User: The target is the lysozyme inhibitor LprI-like N-terminal domain-containing protein from Gammaproteobacteria.

Target sequence: MNFMTKTTLALLATSGLAAALISPLANAAHPSFDCAKATHEAEQLICKDAELAELDQRLAELYATLMKHTPASQQGALKTEQRGWVKGRNDCWKSDDQRGCIKAEYRSRIKELKDR

Starting minibinder sequence: MLEEIDRTFRSLVKLAARVSPGLEARAKERYEQFQRIAAAEEPSKKEIVELIELLTEEVLRGAGSGSPKNIEAKDLIGDIAYKLARLARPVKN

Modelled complex:
């Protein structure tokens, strides 16, 4: 008689499902910047939030692609512009909804860079 | 938008005065350029782009300096440049 063994097998199947959900997200969901050096409240939130980290990755990829196709004489200006955008994103700590503010900044910036 | 850019430029000039006479002089020149652009009935896209390029040269001039004041100056310059870029190239919907 081994009723506990059957119940254990069912729990293992549930545990296996949970393990599968954890592994891919942990490896894929970090931002393009060094979270160990993140001192801004907005950056710390991005580091802890998988959706915001994914948006940062998407923006960073789009920015890198745009930079590669930007003439060398204009690359400095694009970099300076991006520095200003980062400051605006980090100012989201002033919002009543910091997470919503950051998410909106990423979505707007991705749209802006795609129109280039 | 013009008022926001003006406030940030005034902050940059004030900061530059605490950094060096050279940076102060150049910051004042860029501010005068902006003031001429802002005084025009319609801001010139060409003049806005030229100002962004000159501001970018200031960021590159300070490359390799990690002092807190130089970092703050680059952040103010970046803020100005981003807002000028939006003025020259509005987002299409």
């Amino acid at each position: 008689m081994n009723f506990m063994t059957k119940t254990t097998l069912a729990l293992l199947a549930t545990s296996g499902l949970a393990a599968a959900l954890i592994s891919p997200l942990a490896n894929a969901a970090h931002p393009s910047f060094d979270c160990a050096k993140a001192t801004h409240e907005a950056e710390q939130l991005i580091c802890k939030d998988a959706e915001l980290a994914e948006l940062d990755q998407r923006l960073a990829e789009l920015y890198a692609t745009l930079m590669k196709h930007t003439p060398a004489s204009q690359q400095g200006a694009l970099k300076t512009e991006q520095r200003g955008w980062v400051k605006g994103r980090n100012d989201c700590w002033k919002s009543d909804d910091q997470r919503g503010c950051i998410k909106a900044e990423y979505r707007s910036r991705i749209k802006e860079l795609k129109d280039r | 938008m013009l008022e926001e850019i003006d406030r940030t430029f005034r902050s940059l000039v004030k900061l530059a005065a605490r950094v060096s006479p050279g940076l102060e002089a150049r910051a004042k020149e860029r501010y005068e350029q902006f003031q001429r652009i802002a005084a025009a009935e319609e801001p010139s896209k060409k003049e806005i782009v030229e100002l962004i390029e000159l501001l970018t040269e200031e960021v590159l001039r300070g490359a390799g300096s990690g002092s807190p004041k130089n970092i703050e100056a680059k952040d103010l310059i970046g803020d100005i440049a981003y807002k000028l870029a939006r003025l020259a190239r509005p987002v299409k919907n």

All structures and binding effects here are computed predictions, not measurements.

Would changing binder tyrosine 82 to leucine and alanine 85 to aspartate be a gain or a loss for binding?

Reply: A large predicted loss against the starting design, our first reference. There, Tyr82 rests against target Glu81, Gly84 and Trp85 and hydrogen-bonds to Glu112, while binder Ala85 meets target Glu81. The variant has no reliable placement. Losing the ring or putting an acid beside Glu81 could each be responsible.

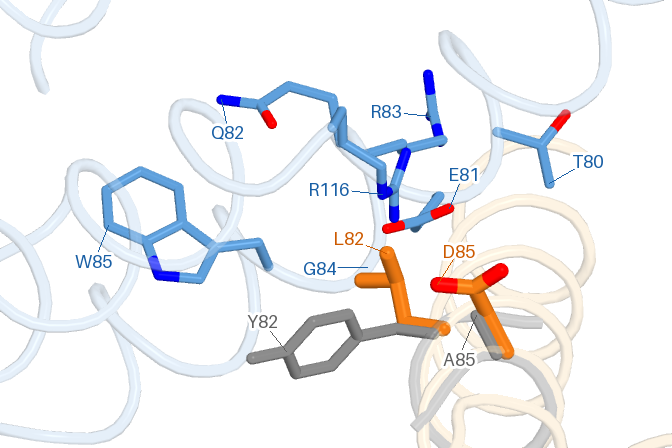
Tyrosine 82 to leucine and alanine 85 to aspartate on the reference pose, with old side chains gray, new ones orange, and target residues including Glu81 and Trp85 blue. Each close-up shows one of several predicted models, with close polar atoms joined by dashes; the description keeps to bonds found in a majority of the models.

User: Would alanine 85 to tryptophan disrupt binding?

Reply: Yes, predicted binding is disrupted. Alanine sits against target Glu81, where a bulky indole may not fit, though the new contacts are uncertain.

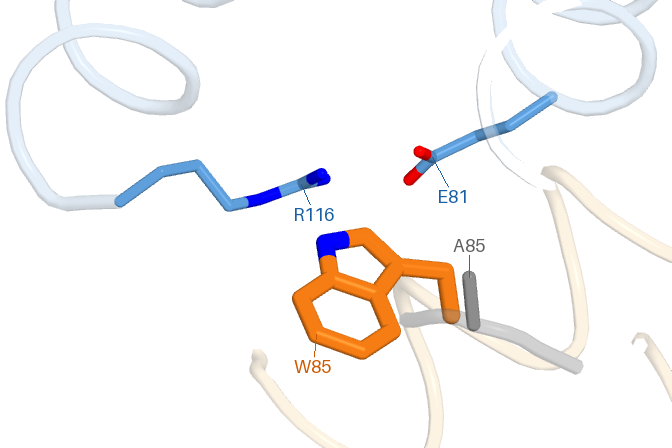
Alanine 85 to tryptophan, with target Glu81 and Arg116.

User: How does arginine 86 to glutamine fare against the reference?

Reply: It is predicted to fare far worse. Arg86 only grazes target Glu112, yet the variant has no dependable pose. Glutamine may forfeit an attraction to that acid.

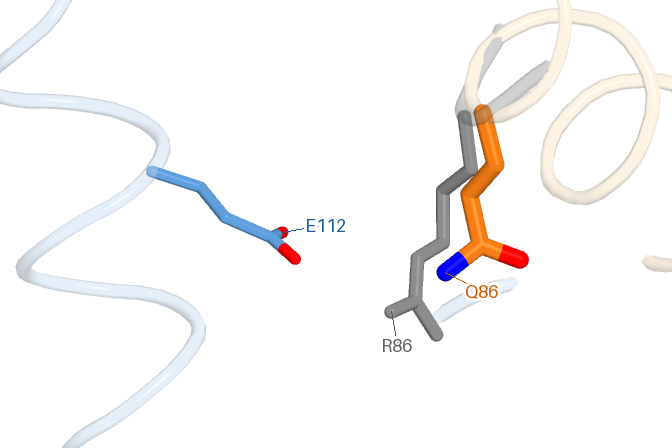
Arginine 86 to glutamine on the reference pose, with target Glu112.

User: Is aspartate 75 to histidine a downgrade?

Reply: Yes, a large predicted downgrade. Asp75, in the binder's fourth helix, forms a salt bridge with target Arg83. Mostly neutral histidine cannot replace that charge, which may be why the modelled complex becomes uncertain.

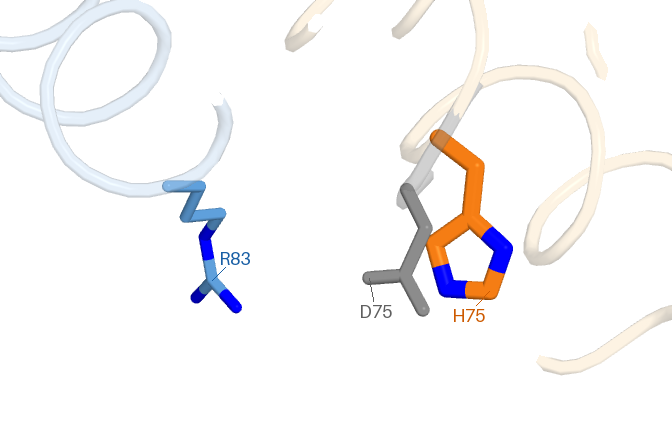
Aspartate 75 to histidine, with target Arg83.

User: Would alanine 85 to valine be a gain or a loss?

Reply: A predicted loss, with no trustworthy pose. Since valine and tryptophan both do worse, the space beside target Glu81 seems to suit a small side chain. Valine also favors helices less than alanine does.

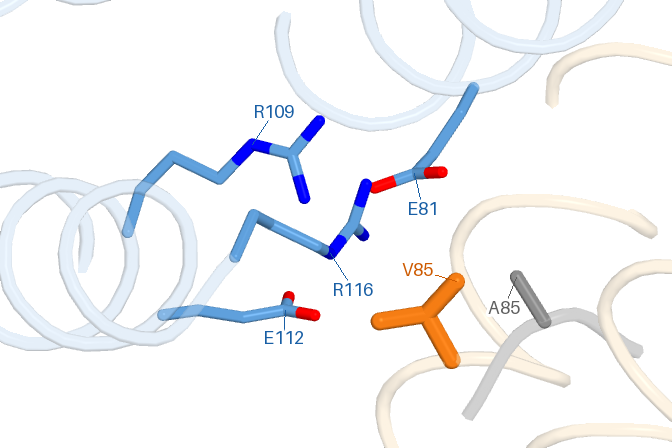
Alanine 85 to valine, with target Glu81, Arg109, Glu112 and Arg116.

User: Would arginine 86 to asparagine disrupt binding?

Reply: Yes, predicted binding is severely disrupted. The new contacts are unresolved, but asparagine, like glutamine, removes a positive charge near target Glu112, suggesting that this light contact matters.

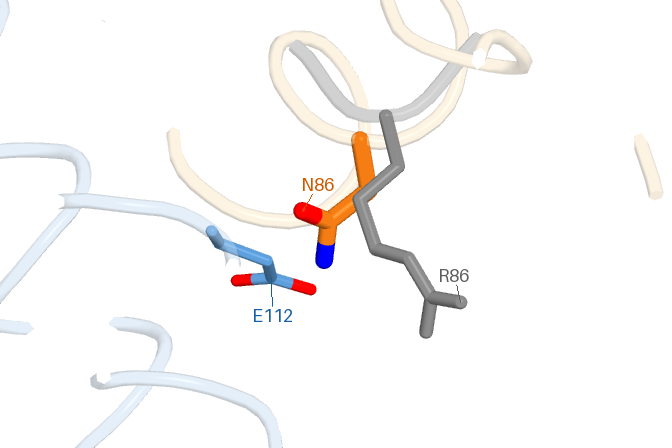
Arginine 86 to asparagine on the reference pose, with target Glu112.

User: How does lysine 74 to arginine fare?

Reply: Far worse, by prediction. Lys74, in the fourth helix, lies against target Arg83, and the variant cannot be placed reliably. The charge is preserved, so the broader guanidinium group may be the difficulty.

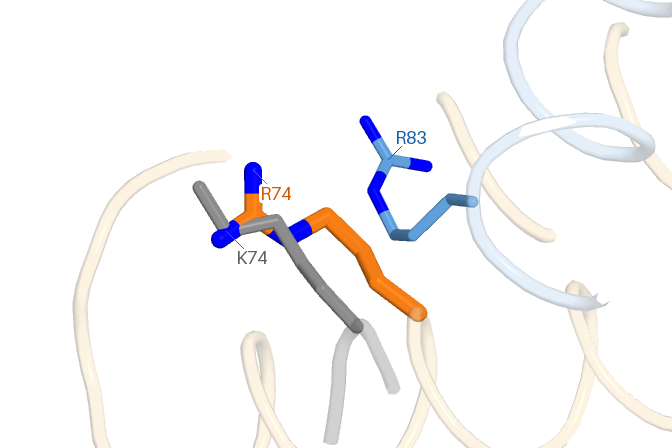
Lysine 74 to arginine, with target Arg83.

User: Should isoleucine 77 to threonine count as a downgrade?

Reply: Yes, a steep computed downgrade. Ile77 only brushes target Thr80, and the variant's pose is uncertain, so contacts do not explain this. A smaller, polar residue might weaken the binder's own packing.

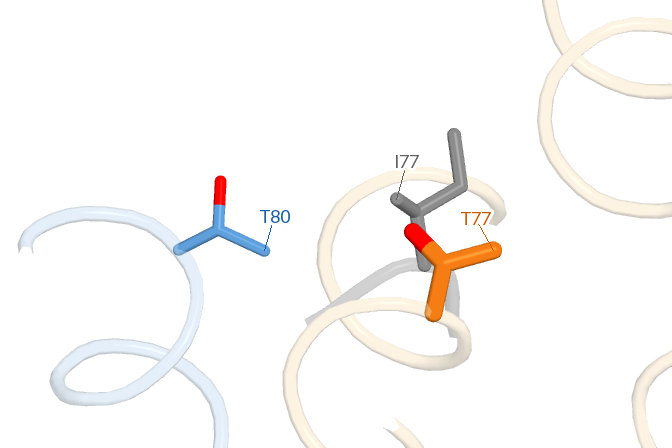
Isoleucine 77 to threonine, with target Thr80.

User: Would lysine 74 to leucine with tyrosine 82 to valine be a gain or a loss?

Reply: A large predicted loss, with no clear docking. The edits replace both the lysine beside target Arg83 and the ring covering target Glu81, Gly84 and Trp85. Their effects cannot be separated.

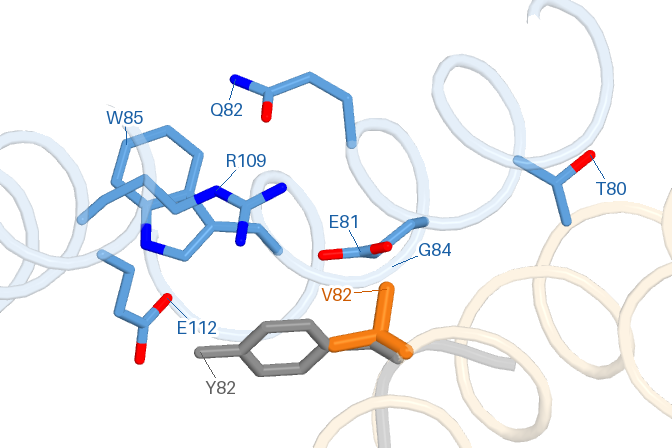
Tyrosine 82 to valine on the reference pose, with target Glu81, Gly84, Trp85 and Glu112.

User: Would isoleucine 52 to alanine disrupt binding?

Reply: Yes, heavily, in the prediction. Ile52, in the third helix, hardly reaches target Ala77, too little contact to explain why the pose becomes unreliable. Its bulk may support the binder's fold.

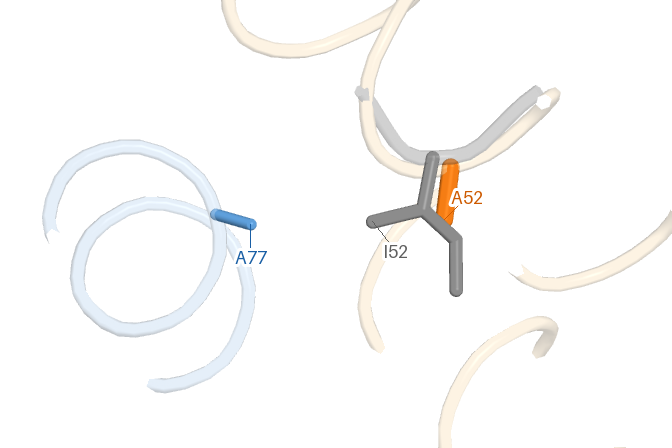
Isoleucine 52 to alanine on the reference pose, with target Ala77.

User: How does valine 59 to tyrosine with arginine 86 to histidine fare?

Reply: It is predicted to fare far worse, with no settled placement. Val59 lightly touches target Thr80, where tyrosine might crowd. However, other replacements of binder Arg86 are very costly alone, so tyrosine cannot be singled out.

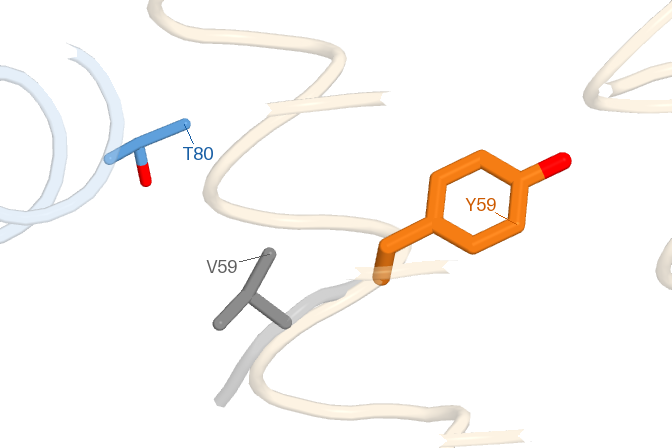
Valine 59 to tyrosine, with target Thr80.

User: Is lysine 74 to histidine a downgrade?

Reply: Yes, a predicted downgrade, though milder than arginine here. Histidine's contacts are uncertain. Lysine's slender, flexible chain may fit against target Arg83 better than either replacement.

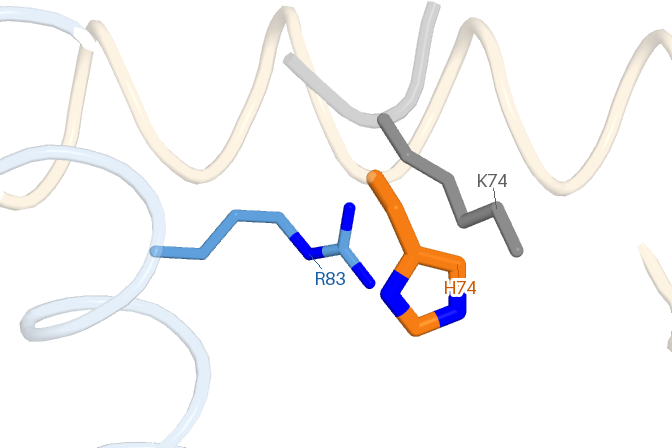
Lysine 74 to histidine, with target Arg83.

User: Would lysine 92 to glutamate be a gain or a loss?

Reply: A predicted gain, and this variant becomes the reference. Lys92, in the binder's terminal loop, skims target Lys111 and Asp115, whereas glutamate holds no consistent contact. Elsewhere, binder Arg89 gains a salt bridge with target Glu81, and binder Asp79 comes near the like-charged target Asp91. The benefit may be indirect, through the new bridge.

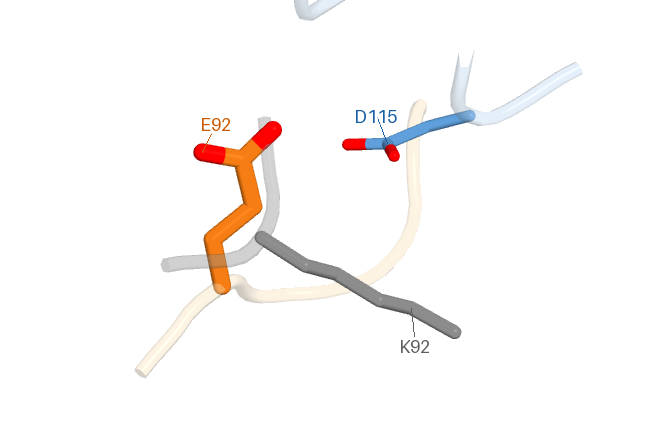
Lysine 92 to glutamate, with target Asp115.

User: Would leucine 60 to glutamate with aspartate 75 to serine disrupt binding?

Reply: Yes, predicted binding is badly disrupted, leaving no credible pose. Leu60 has no lasting target contact, while Asp75 pairs with target Arg83. Losing that bridge is a plausible cause, as with histidine, but this pair does not isolate it.

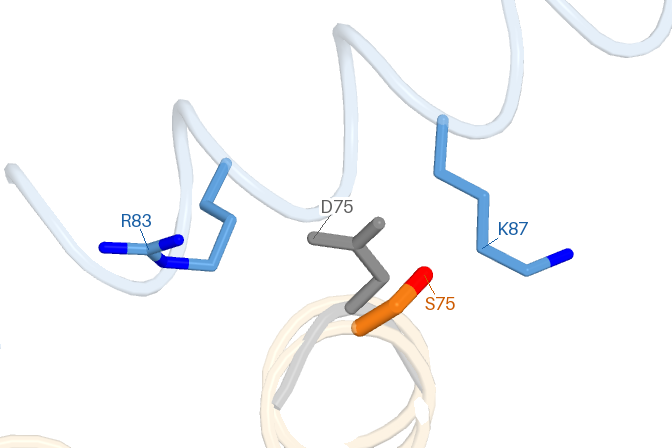
Aspartate 75 to serine, with target Arg83 and Lys87.

User: How does leucine 76 to glutamine fare?

Reply: Much worse, by prediction. Leu76 leans on target Lys87, and glutamine's position is unresolved. The hydrocarbon stretch of that lysine probably favors a nonpolar partner.

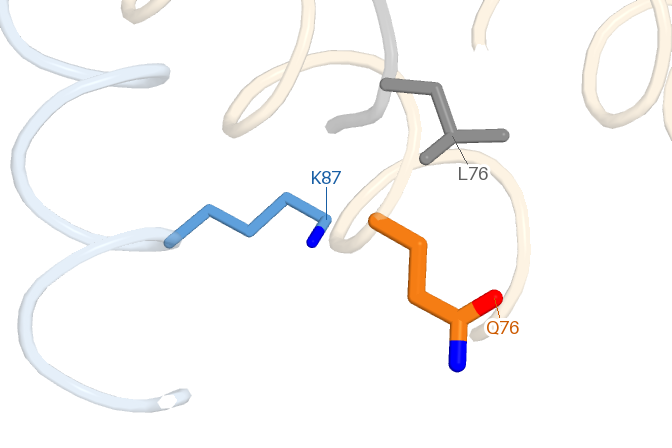
Leucine 76 to glutamine on the reference pose, with target Lys87.

User: Should aspartate 79 to tyrosine count as a downgrade?

Reply: No, it is a large predicted upgrade, and joins Glu92 in the reference. Asp79, in the fourth helix, forms a salt bridge with target Lys87 but sits near target Asp91. Tyrosine instead lies across target Gly84, Lys87 and Gly88. Glycines leave a helix surface open to a flat ring, so better packing and less repulsion probably outweigh the lost bridge. Meanwhile, binder Thr56 trades its hydrogen bond to target Thr80 for packing, and binder Tyr82 stops packing against target Glu112.

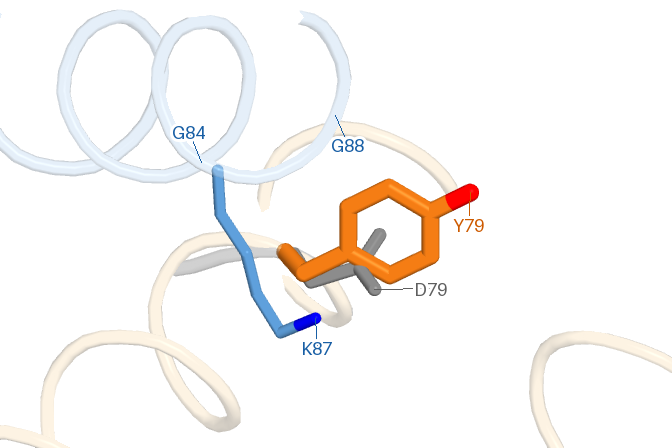
Aspartate 79 to tyrosine, with target Gly84, Lys87 and Gly88.

User: Would leucine 60 to glutamate with glycine 78 to alanine be a gain or a loss?

Reply: A predicted gain, and both edits enter the reference. Position 60 grazes target Gly76 before and after. Gly78 scarcely meets target Thr80 and Gly84, whereas alanine nestles against Thr80 and Arg83. Its methyl may fill a gap and steady the fourth helix, although neither edit is tested alone.

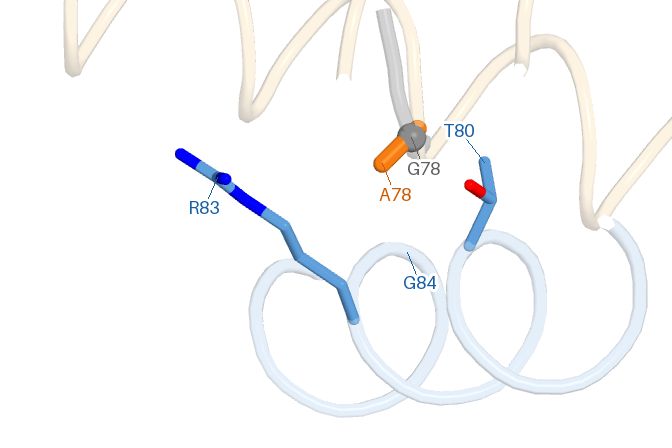
Glycine 78 to alanine, with target Thr80, Arg83 and Gly84.

User: Would glutamate 60 to glutamine disrupt binding?

Reply: No, predicted binding looks undisturbed, and the reference keeps glutamate. Both residues just brush target Gly76, so the charge seems unimportant. Binder Ile71 gains a backbone hydrogen bond to target Arg83 without evident benefit.

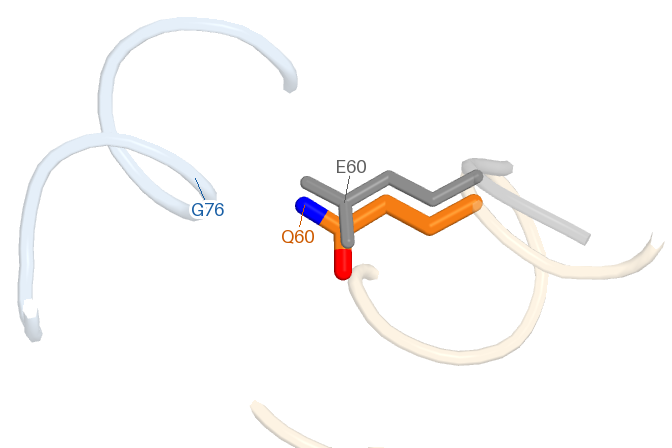
Glutamate 60 to glutamine, with target Gly76.

User: Which design is best overall?

Reply: The one combining leucine 60 to glutamate, glycine 78 to alanine, aspartate 79 to tyrosine and lysine 92 to glutamate. It is predicted to be far better than the start, with a confidently modelled interface.

Final sequence: MLEEIDRTFRSLVKLAARVSPGLEARAKERYEQFQRIAAAEEPSKKEIVELIELLTEEVERGAGSGSPKNIEAKDLIAYIAYKLARLARPVEN

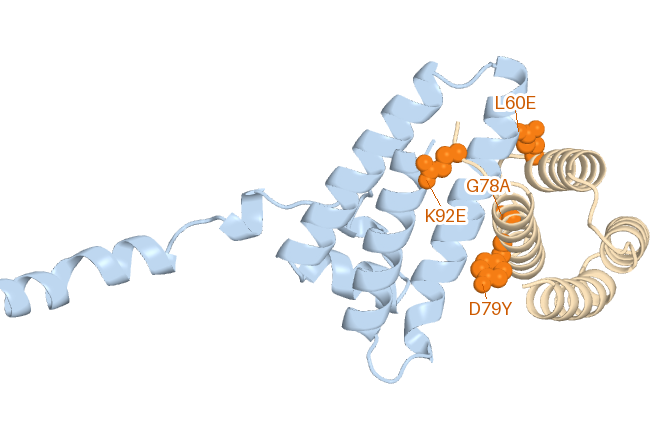
The final complex, with the target pale blue, the binder pale orange and the changed side chains as orange spheres.

User: What does this target want from a binder?

Reply: The predictions favor close packing along the target helix from Gly76 to Gly88, flanked by salt bridges. Two binder aromatics cover its glycine-bearing face: Tyr79 on target Gly84, Lys87 and Gly88, and Tyr82 on target Glu81, Gly84, Trp85 and nearby Arg109. Small side chains suit binder positions 78 and 85, and nonpolar Leu76 suits target Lys87. From the binder's third helix, Thr56 and Val59 rest on target Thr80.

The favored charge pairs are binder Asp75 with target Arg83, binder Arg86 with target Glu112, and binder Arg89 with target Glu81. Glutamate is preferred over lysine at binder position 92, despite lying near target Asp115 in the final model.

In the binder, the predictions discourage removing the charge at 75 or 86, enlarging Ala85, making Leu76 polar or replacing Lys74. They also favor keeping Ile52 and Ile77, even though both make little contact with the target.